# Reading a nanobody interface on a DUF6746 family protein, one candidate at a time

## The surface under the binder

The surface covered here is mostly helical. Nonpolar side chains and small alanines form its middle, with polar and acidic residues among and around them. It belongs to a DUF6746 family protein from Algiphilus sp., and the binder is a nanobody. The structures and the verdicts on binding below are all computed; none has been tested at the bench.

Target sequence: MPRSLLALALSTAVWTAPALADEDRPQHFDAIEPKSLQEALSYFTVYSEALEALLDKDQLSGADMTRIHEMSYTLENALGKMRDELANTAEALEAVHLASERVDEDTVRRQGTAFLKAARQFSK

Starting nanobody: DVQLQASGGGSVQAGGSLRLSCVASQNGVFDYAPGWYRQVPGSQRERVALILNDFIIYAGSVEGRFTISRDNAKNSIYLQMNNLKPEDSAVYYCRALYGRIYWGQGTQVTVSS

The two are predicted to dock like this:
């Protein structure tokens, strides 16, 4: 009866594979961190095109899934930057709204200029 | 400002080969997502080939026939086009992602039957 073979299979070889947990995610350092709204929009455009190209295939290989996984980090970072810049744009608009109610021309001009700079980038 | 200069287009017979080159005006321009695109008059510009870090994506219509490559020492990318077909006729553009998207001026490829 091969009872020693079951013990060896359960106690030794299988346990090394689970060491591929979170610390085995080697592609994080390849992700791009956009430093501006313009960069975020540009990386979002290009990496979305690449994702579309992969999704147009009849089948996705294991290598394709790895590529999608790696691209998803850059897409997440670009989306995060875009979200943060949208929040900043909304704050600038709120400042314009409030300053206009108190007839504060200096604040309206300064915050309005900041709002328009971001708005032009979103509208491109 | 970044400048991209594409070259190497021309006229060939079907089944022929061409090699396109694109030279950037400064270092690092092609580090991230350089690519080749093409456009036929009246159509949208379409992706032909794209390098993303350590892997390459081709349009299905050119896979196996076209090869994109990069030479960082020469600030250049290339497109080797083999077994050309009349439907490959287009203006070919290089693109760089360097803080923002930059385009080359294009080079004409004409493939006759």
């Amino acid at each position: 009866m091969p009872r020693s073979l079951l013990a060896l299979a359960l106690s030794t070889a299988v346990w090394t594979a689970p060491a591929l947990a979170d610390e085995d995610r080697p592609q994080h350092f390849d992700a791009i961190e956009p430093k501006s709204l313009q960069e975020a929009l540009s990386y979002f455009t290009v990496y979305s095109e690449a994702l579309e190209a992969l999704l147009d295939k009849d089948q996705l290989s294991g290598a394709d899934m790895t590529r999608i996984h790696e691209m998803s980090y850059t897409l997440e970072n670009a989306l995060g930057k875009m979200r943060d810049e949208l929040a900043n744009t909304a704050e600038a608009l709120e400042a314009v709204h409030l300053a206009s109610e108190r007839v504060d021309e200096d604040t309206v001009r300064r915050q309005g200029t900041a709002f328009l700079k971001a708005a032009r980038q979103f509208s491109k | 400002d970044v400048q991209l200069q594409a070259s190497g287009g021309g006229s060939v017979q079907a089944g022929g080969s061409l090699r396109l080159s694109c030279v950037a005006s400064q270092n690092g321009v092609f580090d991230y997502a350089p690519g080749w695109y093409r456009q036929v008059p009246g159509s949208q510009r379409e992706r032909v080939a794209l390098i993303l870090n350590d892997f390459i994506i081709y349009a299905g219509s050119v896979e196996g026939r076209f090869t994109i490559s990069r030479d960082n020492a020469k600030n250049s990318i290339y497109l080797q086009m083999n077994n050309l077909k009349p439907e490959d006729s287009a203006v070919y553009y290089c693109r760089a992602l360097y803080g923002r998207i930059y385009w080359g001026q294009g080079t004409q490829v004409t493939v006759s039957s």

Residues are counted straight along each chain, not by an antibody numbering scheme. On the target, the site includes Q38, S42, Y43, V46, Y47, E49, A50, A53, L54, R67 and M71, with I32 in a nearby loop. In the starting model, the binder's CDR3 residues L97 and I101 rest against S42 and V46, while R95 pairs its charge with E49. CDR2 residues L50, L52, F55 and I57 cover the alanines, L54, Y47, R67 and M71. Y32 in CDR1 meets I32.

Each candidate is compared with the incumbent, the best design so far. A candidate that comes out ahead takes over that role; otherwise the incumbent stays.

## L52T, L97V, I101M

What happens when three nonpolar binder residues, one in CDR2 and two in CDR3, are exchanged together?

Prediction: the candidate comes out level with the incumbent, which stays. T52 still meets the target's Y47 but loses M71. V97 keeps S42 and Y43 without V46. M101 also leaves V46, yet keeps S42 and T45 and adds a backbone hydrogen bond to S42. Nearby, Y32 now reaches Y43 and N53 hydrogen-bonds to Y47. The new contacts may offset the lost ones.

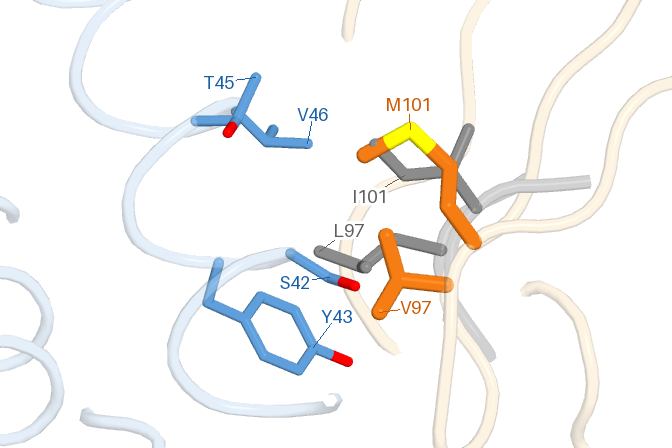
Close-up of L97V and I101M near target residues S42, Y43, T45 and V46, with old side chains gray, new ones orange and the target's residues blue. Dashes in these pictures mark polar contacts in a single prediction; the text follows the consensus of the predictions, so the two can differ.

## I56T

I56 sits in CDR2. Does a smaller, more polar side chain matter there?

Prediction: no real difference in silico, and the incumbent stays. Neither I56 nor T56 has a steady contact with the target, so the edit probably changes little that the target can feel.

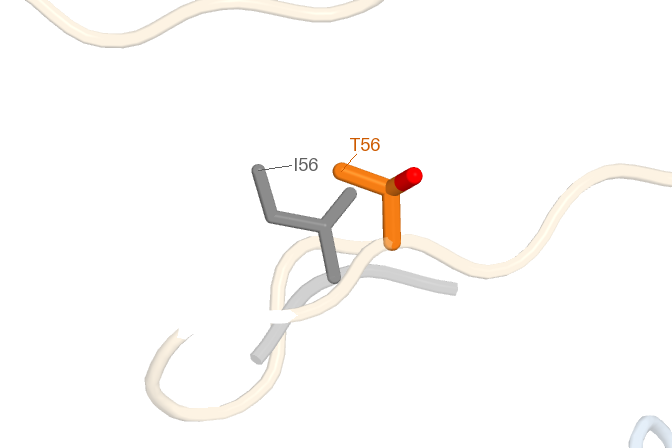
Close-up of I56T, with no target residue near enough to be drawn.

## I56E, R95N, I101L

Now CDR2 gains an acid, while CDR3 swaps a positive charge for a neutral amide and one nonpolar residue for another. How does the set fare?

Prediction: it underperforms the incumbent by a wide margin in silico and is dropped. The model gives no trustworthy placement, so the new contacts can't be read. In the incumbent, R95 lies against V46 and forms a salt bridge with E49, and I101 covers S42, T45 and V46. Losing the positive charge opposite E49 is a likely cost, but the three edits can't be separated.

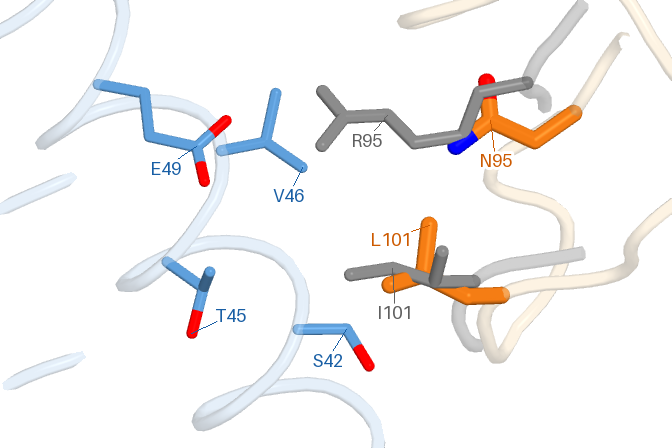
Close-up of I101L and R95N, with target residues S42, T45, V46 and E49.

## R100Y

R100 is near the tip of CDR3. Would an aromatic ring serve better than a long, charged chain?

Prediction: the two designs tie in silico, so the incumbent stays. R100 rests on the target's Q38; Y100 does too, and adds E39. Elsewhere, the binder's R47 loses its contact with A53. One small gain and one small loss may simply cancel.

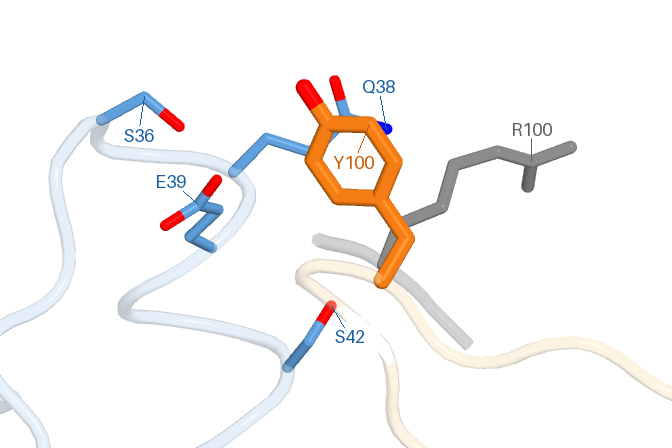
Close-up of R100Y, with target residues S36, Q38, E39 and S42.

## Y32T

In CDR1, a large aromatic residue becomes a small hydroxyl-bearing one. Which suits the site better?

Prediction: the candidate comes out clearly ahead and becomes the incumbent. Y32 rests on the target's I32, whereas T32 only grazes I32, Y43 and Y47. By contacts alone this looks like a loss, so the contacts don't explain the gain.

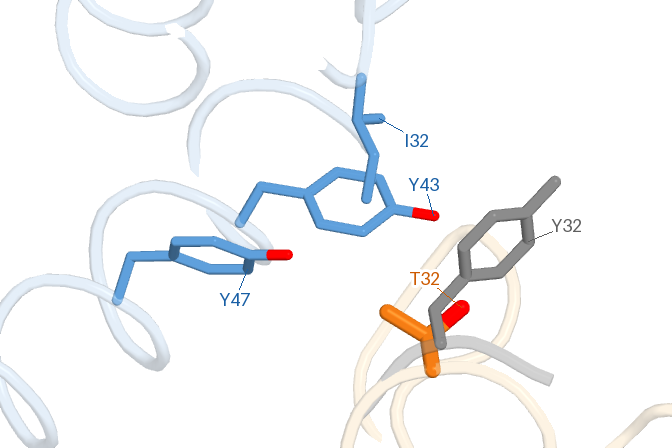
Close-up of Y32T, with target residues I32, Y43 and Y47.

## N53D, R100A

One edit puts a negative charge in CDR2; the other trims a CDR3 side chain to a methyl group. Do they shift the balance?

Prediction: the candidate matches the incumbent in silico and isn't carried forward. N53 had only a light touch on Y47, and D53 has no steady contact. A100 still rests on Q38, as R100 did. With so little contact at stake, a flat result is plausible.

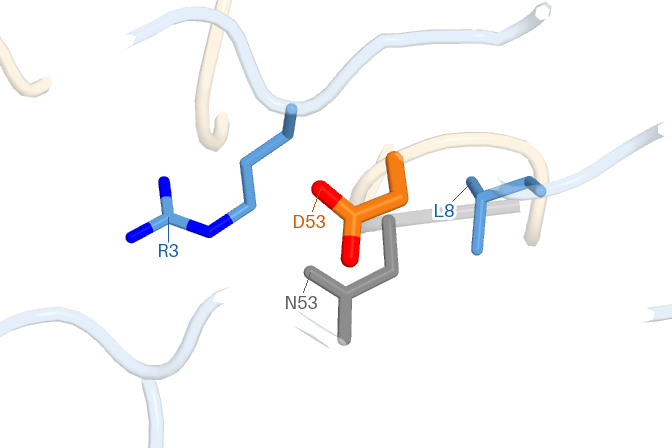
Close-up of N53D, with the old binder laid onto the new pose and target residues R3 and L8 drawn.

## R100A

What if the CDR3 trim is made by itself?

Prediction: again level in silico, and the incumbent stays. The arginine's contact with Q38 gives way to a faint touch on S42. The long, charged side chain seems to contribute little here.

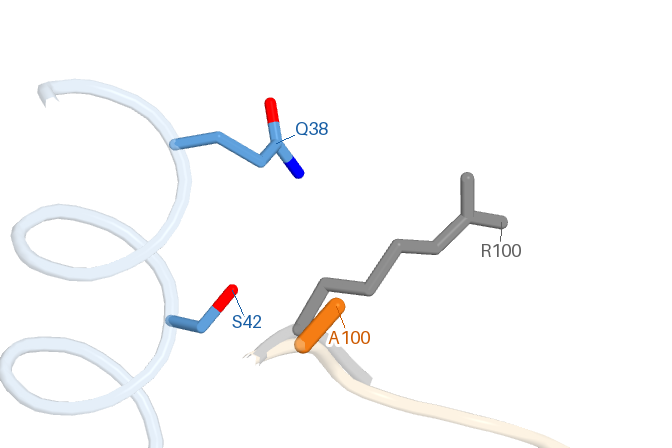
Close-up of R100A, with target residues Q38 and S42.

## P34A, L52V, R100A

The same trim now joins two more: proline to alanine in CDR1 and leucine to valine in CDR2. What does the combination do?

Prediction: this candidate outperforms the incumbent in silico by a clear margin and replaces it. Position 34 has no steady target contact before or after. V52 keeps Y47 but loses M71, A100 stays on Q38, and R95 drops its contact with V46. The contacts don't account for the gain. Since R100A alone came out level, P34A, L52V or the combination may matter, but nothing isolates them.

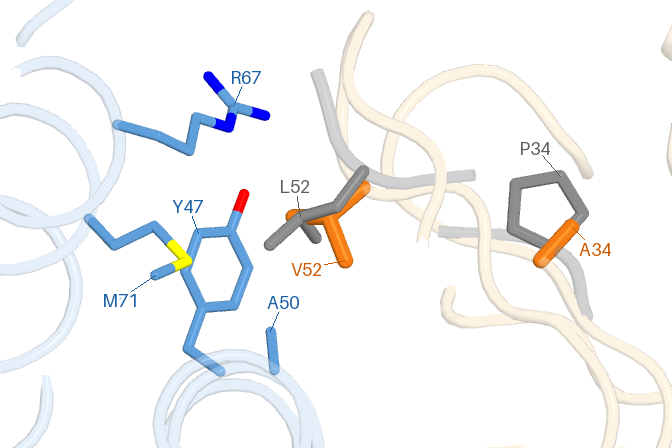
Close-up of L52V and P34A, with target residues Y47, A50, R67 and M71.

## T32N, I101Q

Two amide side chains arrive, one in CDR1 and one in CDR3. Can extra polarity help?

Prediction: the candidate comes out behind, and the incumbent stays. N32 actually gains contacts, resting on I32 and Y47 and hydrogen-bonding to Y47, though N53 loses its own hydrogen bond to Y47. Q101 keeps V46 but gives up S42 and T45. A polar amide probably suits the nonpolar I101 position less well, but the edits came as a pair.

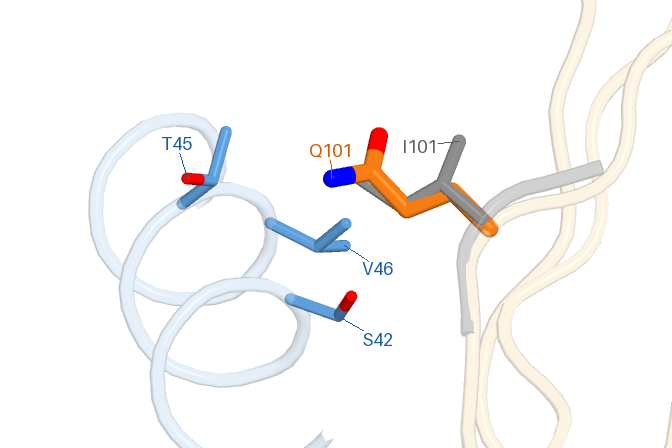
Close-up of I101Q, with target residues S42, T45 and V46.

## T32S

Does the methyl group that separates threonine from serine matter in CDR1?

Prediction: hardly at all; the designs are level in silico and the incumbent stays. Both residues only brush Y43 and Y47. The binder's R47 gains a salt bridge with E52, without a visible benefit in the ranking. Two small hydroxyl side chains likely behave alike here.

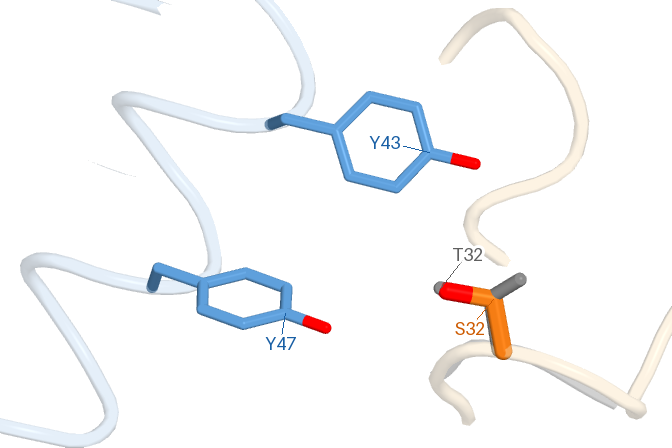
Close-up of T32S, with target residues Y43 and Y47.

## D54W

A small acid in CDR2 becomes a large aromatic. How does the target receive it?

Prediction: about evenly with the incumbent, which stays. D54 only grazes the target's R67. W54 instead lies against R25, and neighboring F55 picks up M71. The larger contact area may be offset by losing a negative charge near R67.

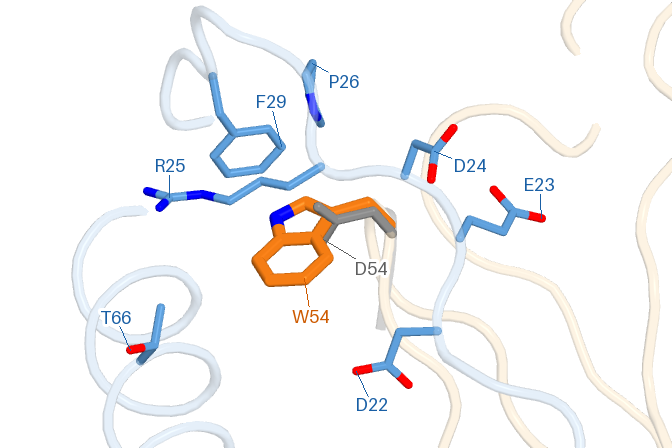
Close-up of D54W, with the old binder laid onto the new pose and target residues D22, E23, D24, R25, P26, F29 and T66 drawn.

## L97Y, G99V

Both edits add bulk to CDR3. Is there room for it?

Prediction: the candidate underperforms in silico, and the incumbent stays. L97 touches S42, Y43, V46 and Y47; Y97 keeps only V46 and adds a hydrogen bond to E49. G99 merely brushes Q38, E39 and S42, while V99 forms a backbone-to-backbone hydrogen bond with E39. A33 and L50 now reach V46, and the backbone of Y98 bonds to S42, but L50 leaves A50 and I101 leaves V46. The added polar contacts probably don't repay the lost nonpolar ones, though neither edit was tried alone.

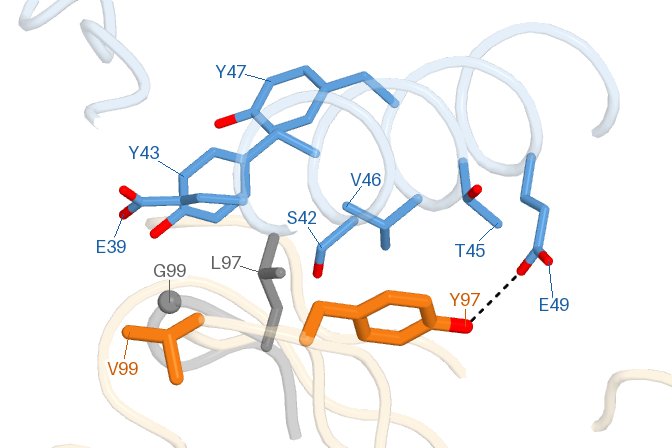
Close-up of L97Y and G99V, with target residues E39, S42, Y43, T45, V46, Y47 and E49.

## T32M, I56T

CDR1 receives a long, flexible nonpolar side chain, and the earlier CDR2 edit returns beside it. What changes?

Prediction: the candidate comes out clearly ahead and becomes the incumbent. T32 only grazed Y43 and Y47; M32 rests against I32, Y43 and Y47, and its backbone hydrogen-bonds to Y47. T56 lightly touches R67. R47 gains salt bridges with E52 and D56, and V52 reaches A50, while F55 leaves L54. Methionine's nonpolar chain likely suits this patch. I56T alone was level in an earlier background, which points toward T32M without proving it.

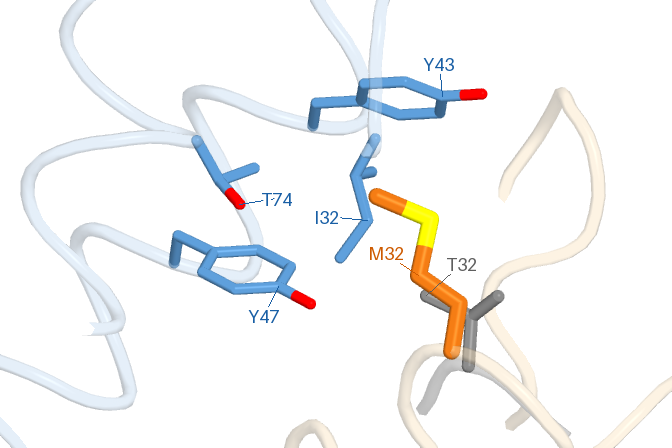
Close-up of T32M, with target residues I32, Y43, Y47 and T74.

## M32Y, F55I, I101T

The starting tyrosine returns to CDR1, CDR2 loses an aromatic ring, and CDR3 gains a hydroxyl. Does the interface hold?

Prediction: the candidate falls far behind, and the incumbent stays. No reliable placement emerges, so only the old contacts can be discussed: M32 on I32, Y43 and Y47; F55 on R67 and M71; I101 on S42, T45 and V46. Less nonpolar surface at 55 and 101 may hurt, but the blame can't be divided.

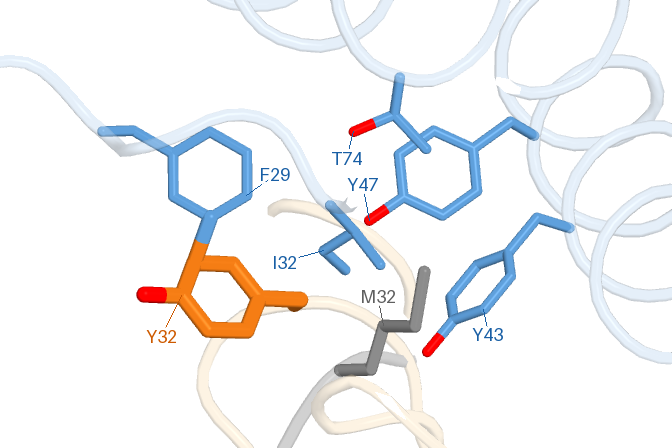
Close-up of M32Y, with target residues F29, I32, Y43, Y47 and T74.

## I57W

In CDR2, I57 faces A50, A53 and L54. Would a much larger aromatic cover them better?

Prediction: it comes out behind the incumbent, which stays. W57 keeps A53 but loses A50 and L54. D54 gains a salt bridge with R67, and F55 gains A53 and L54. Meanwhile R47 loses A53 and its salt bridge with D56, and L50 loses A50. Tryptophan is probably too bulky beside these small alanines.

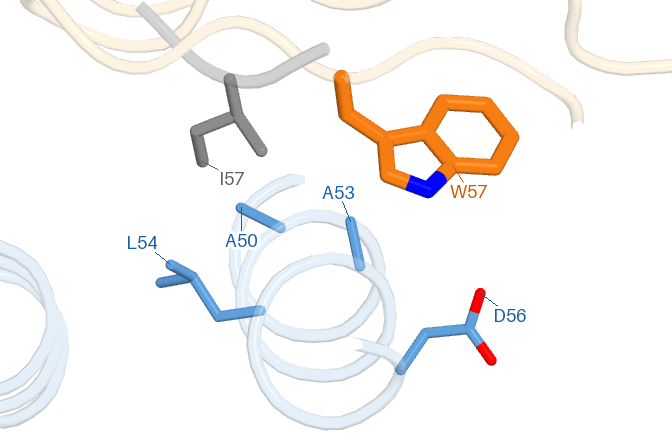
Close-up of I57W, with target residues A50, A53, L54 and D56.

## I57L, L97G, I101G

Here a CDR2 isoleucine becomes leucine, and two CDR3 residues lose their side chains. What is left to bind?

Prediction: very little, it seems; the candidate underperforms by a large margin in silico, and the incumbent stays. The model can't place it reliably. I57 had covered A50, A53 and L54, L97 had met S42, Y43, V46 and Y47, and I101 had met S42, T45 and V46. Glycine offers no side chain to replace such contacts, a likely cause, though I57L isn't isolated.

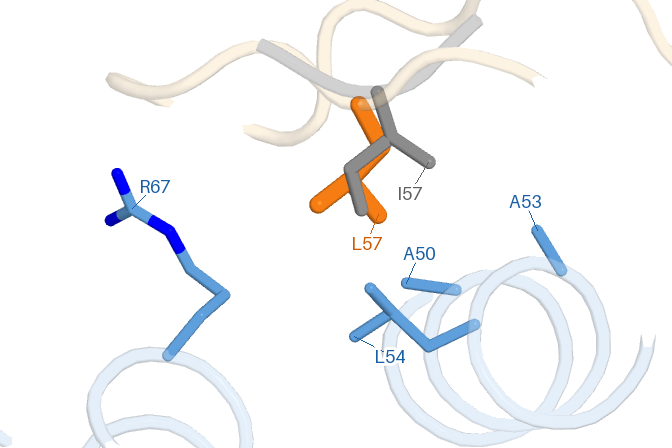
Close-up of I57L, with target residues A50, A53, L54 and R67.

## V52Y, N53L, L97M

Two CDR2 edits and one in CDR3 add a ring, remove an amide and lengthen a nonpolar chain. Does the binder stay put?

Prediction: no. The binder shifts on the target, and the candidate comes out far behind, leaving the incumbent in place. Y52 trades Y47 and M71 for E49, including a hydrogen bond, while keeping A50. L53 rests on Y47 instead of hydrogen-bonding to it. M97 meets T45 and E49 rather than S42, Y43, V46 and Y47. M32 and A33 reach V46 and F55 reaches A50, but M32 loses its Y47 packing, Y37 its hydrogen bond to E49, and L50 its contact with A50. The bulkier ring at 52 may help dislodge the binder, but the edits were not separated.

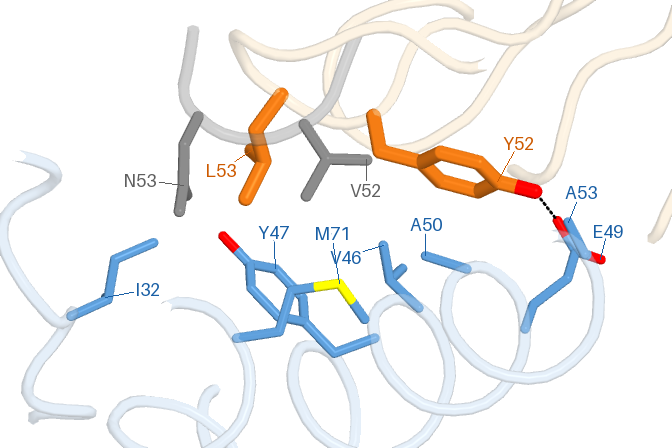
Close-up of V52Y and N53L, with target residues I32, V46, Y47, E49, A50, A53 and M71.

## The best design overall

The incumbent that emerged from T32M, I56T is the overall best. Relative to the start it carries Y32M, P34A, L52V, I56T and R100A, and it is predicted to be far better.

Best nanobody: DVQLQASGGGSVQAGGSLRLSCVASQNGVFDMAAGWYRQVPGSQRERVALIVNDFTIYAGSVEGRFTISRDNAKNSIYLQMNNLKPEDSAVYYCRALYGAIYWGQGTQVTVSS

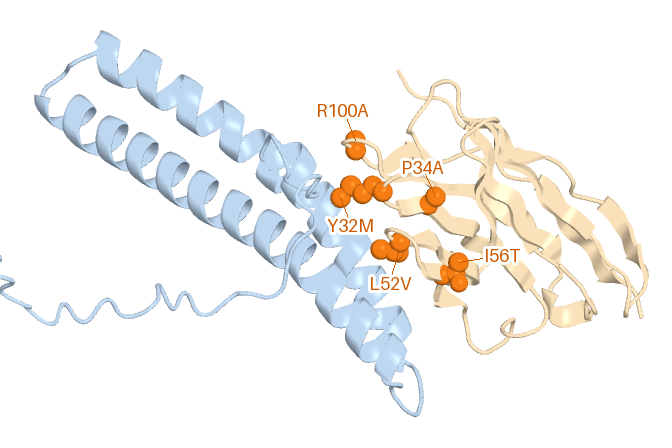
The whole complex, with the target pale blue, the binder pale orange and side chains that differ from the start shown as orange spheres.

## What this target wants from a binder

The predictions favor a nonpolar core with charge at its edge. In CDR3, keep L97 and I101 against S42, Y43, T45, V46 and Y47. Valine at 97 and methionine at 101 were tolerated together, but candidates with glycine at both, tyrosine or methionine at 97, or glutamine or threonine at 101 fell behind, always alongside other edits.

In CDR2, I57 fits the alanines and L54, and tryptophan there is best avoided. Valine at 52 belongs to the best design; tyrosine appeared only in a candidate that shifted. Keeping F55 on R67 and M71 is sensible, though its replacement was never tested alone.

At position 32 in CDR1, threonine beat tyrosine on its own, serine matched threonine, and methionine is the favored choice, with the small doubt that I56T came with it.

For charge, R95 opposite E49 and R47 near E52 and D56 look worth keeping. R95 was changed only within a group, and R47 not at all. Position 100 is permissive: arginine, tyrosine and alanine all came out level when compared directly. Position 56 tolerates threonine, while glutamate appeared only in a failing group.

Above all, the predictions advise against giving up nonpolar contact at the center for extra polarity or bulk.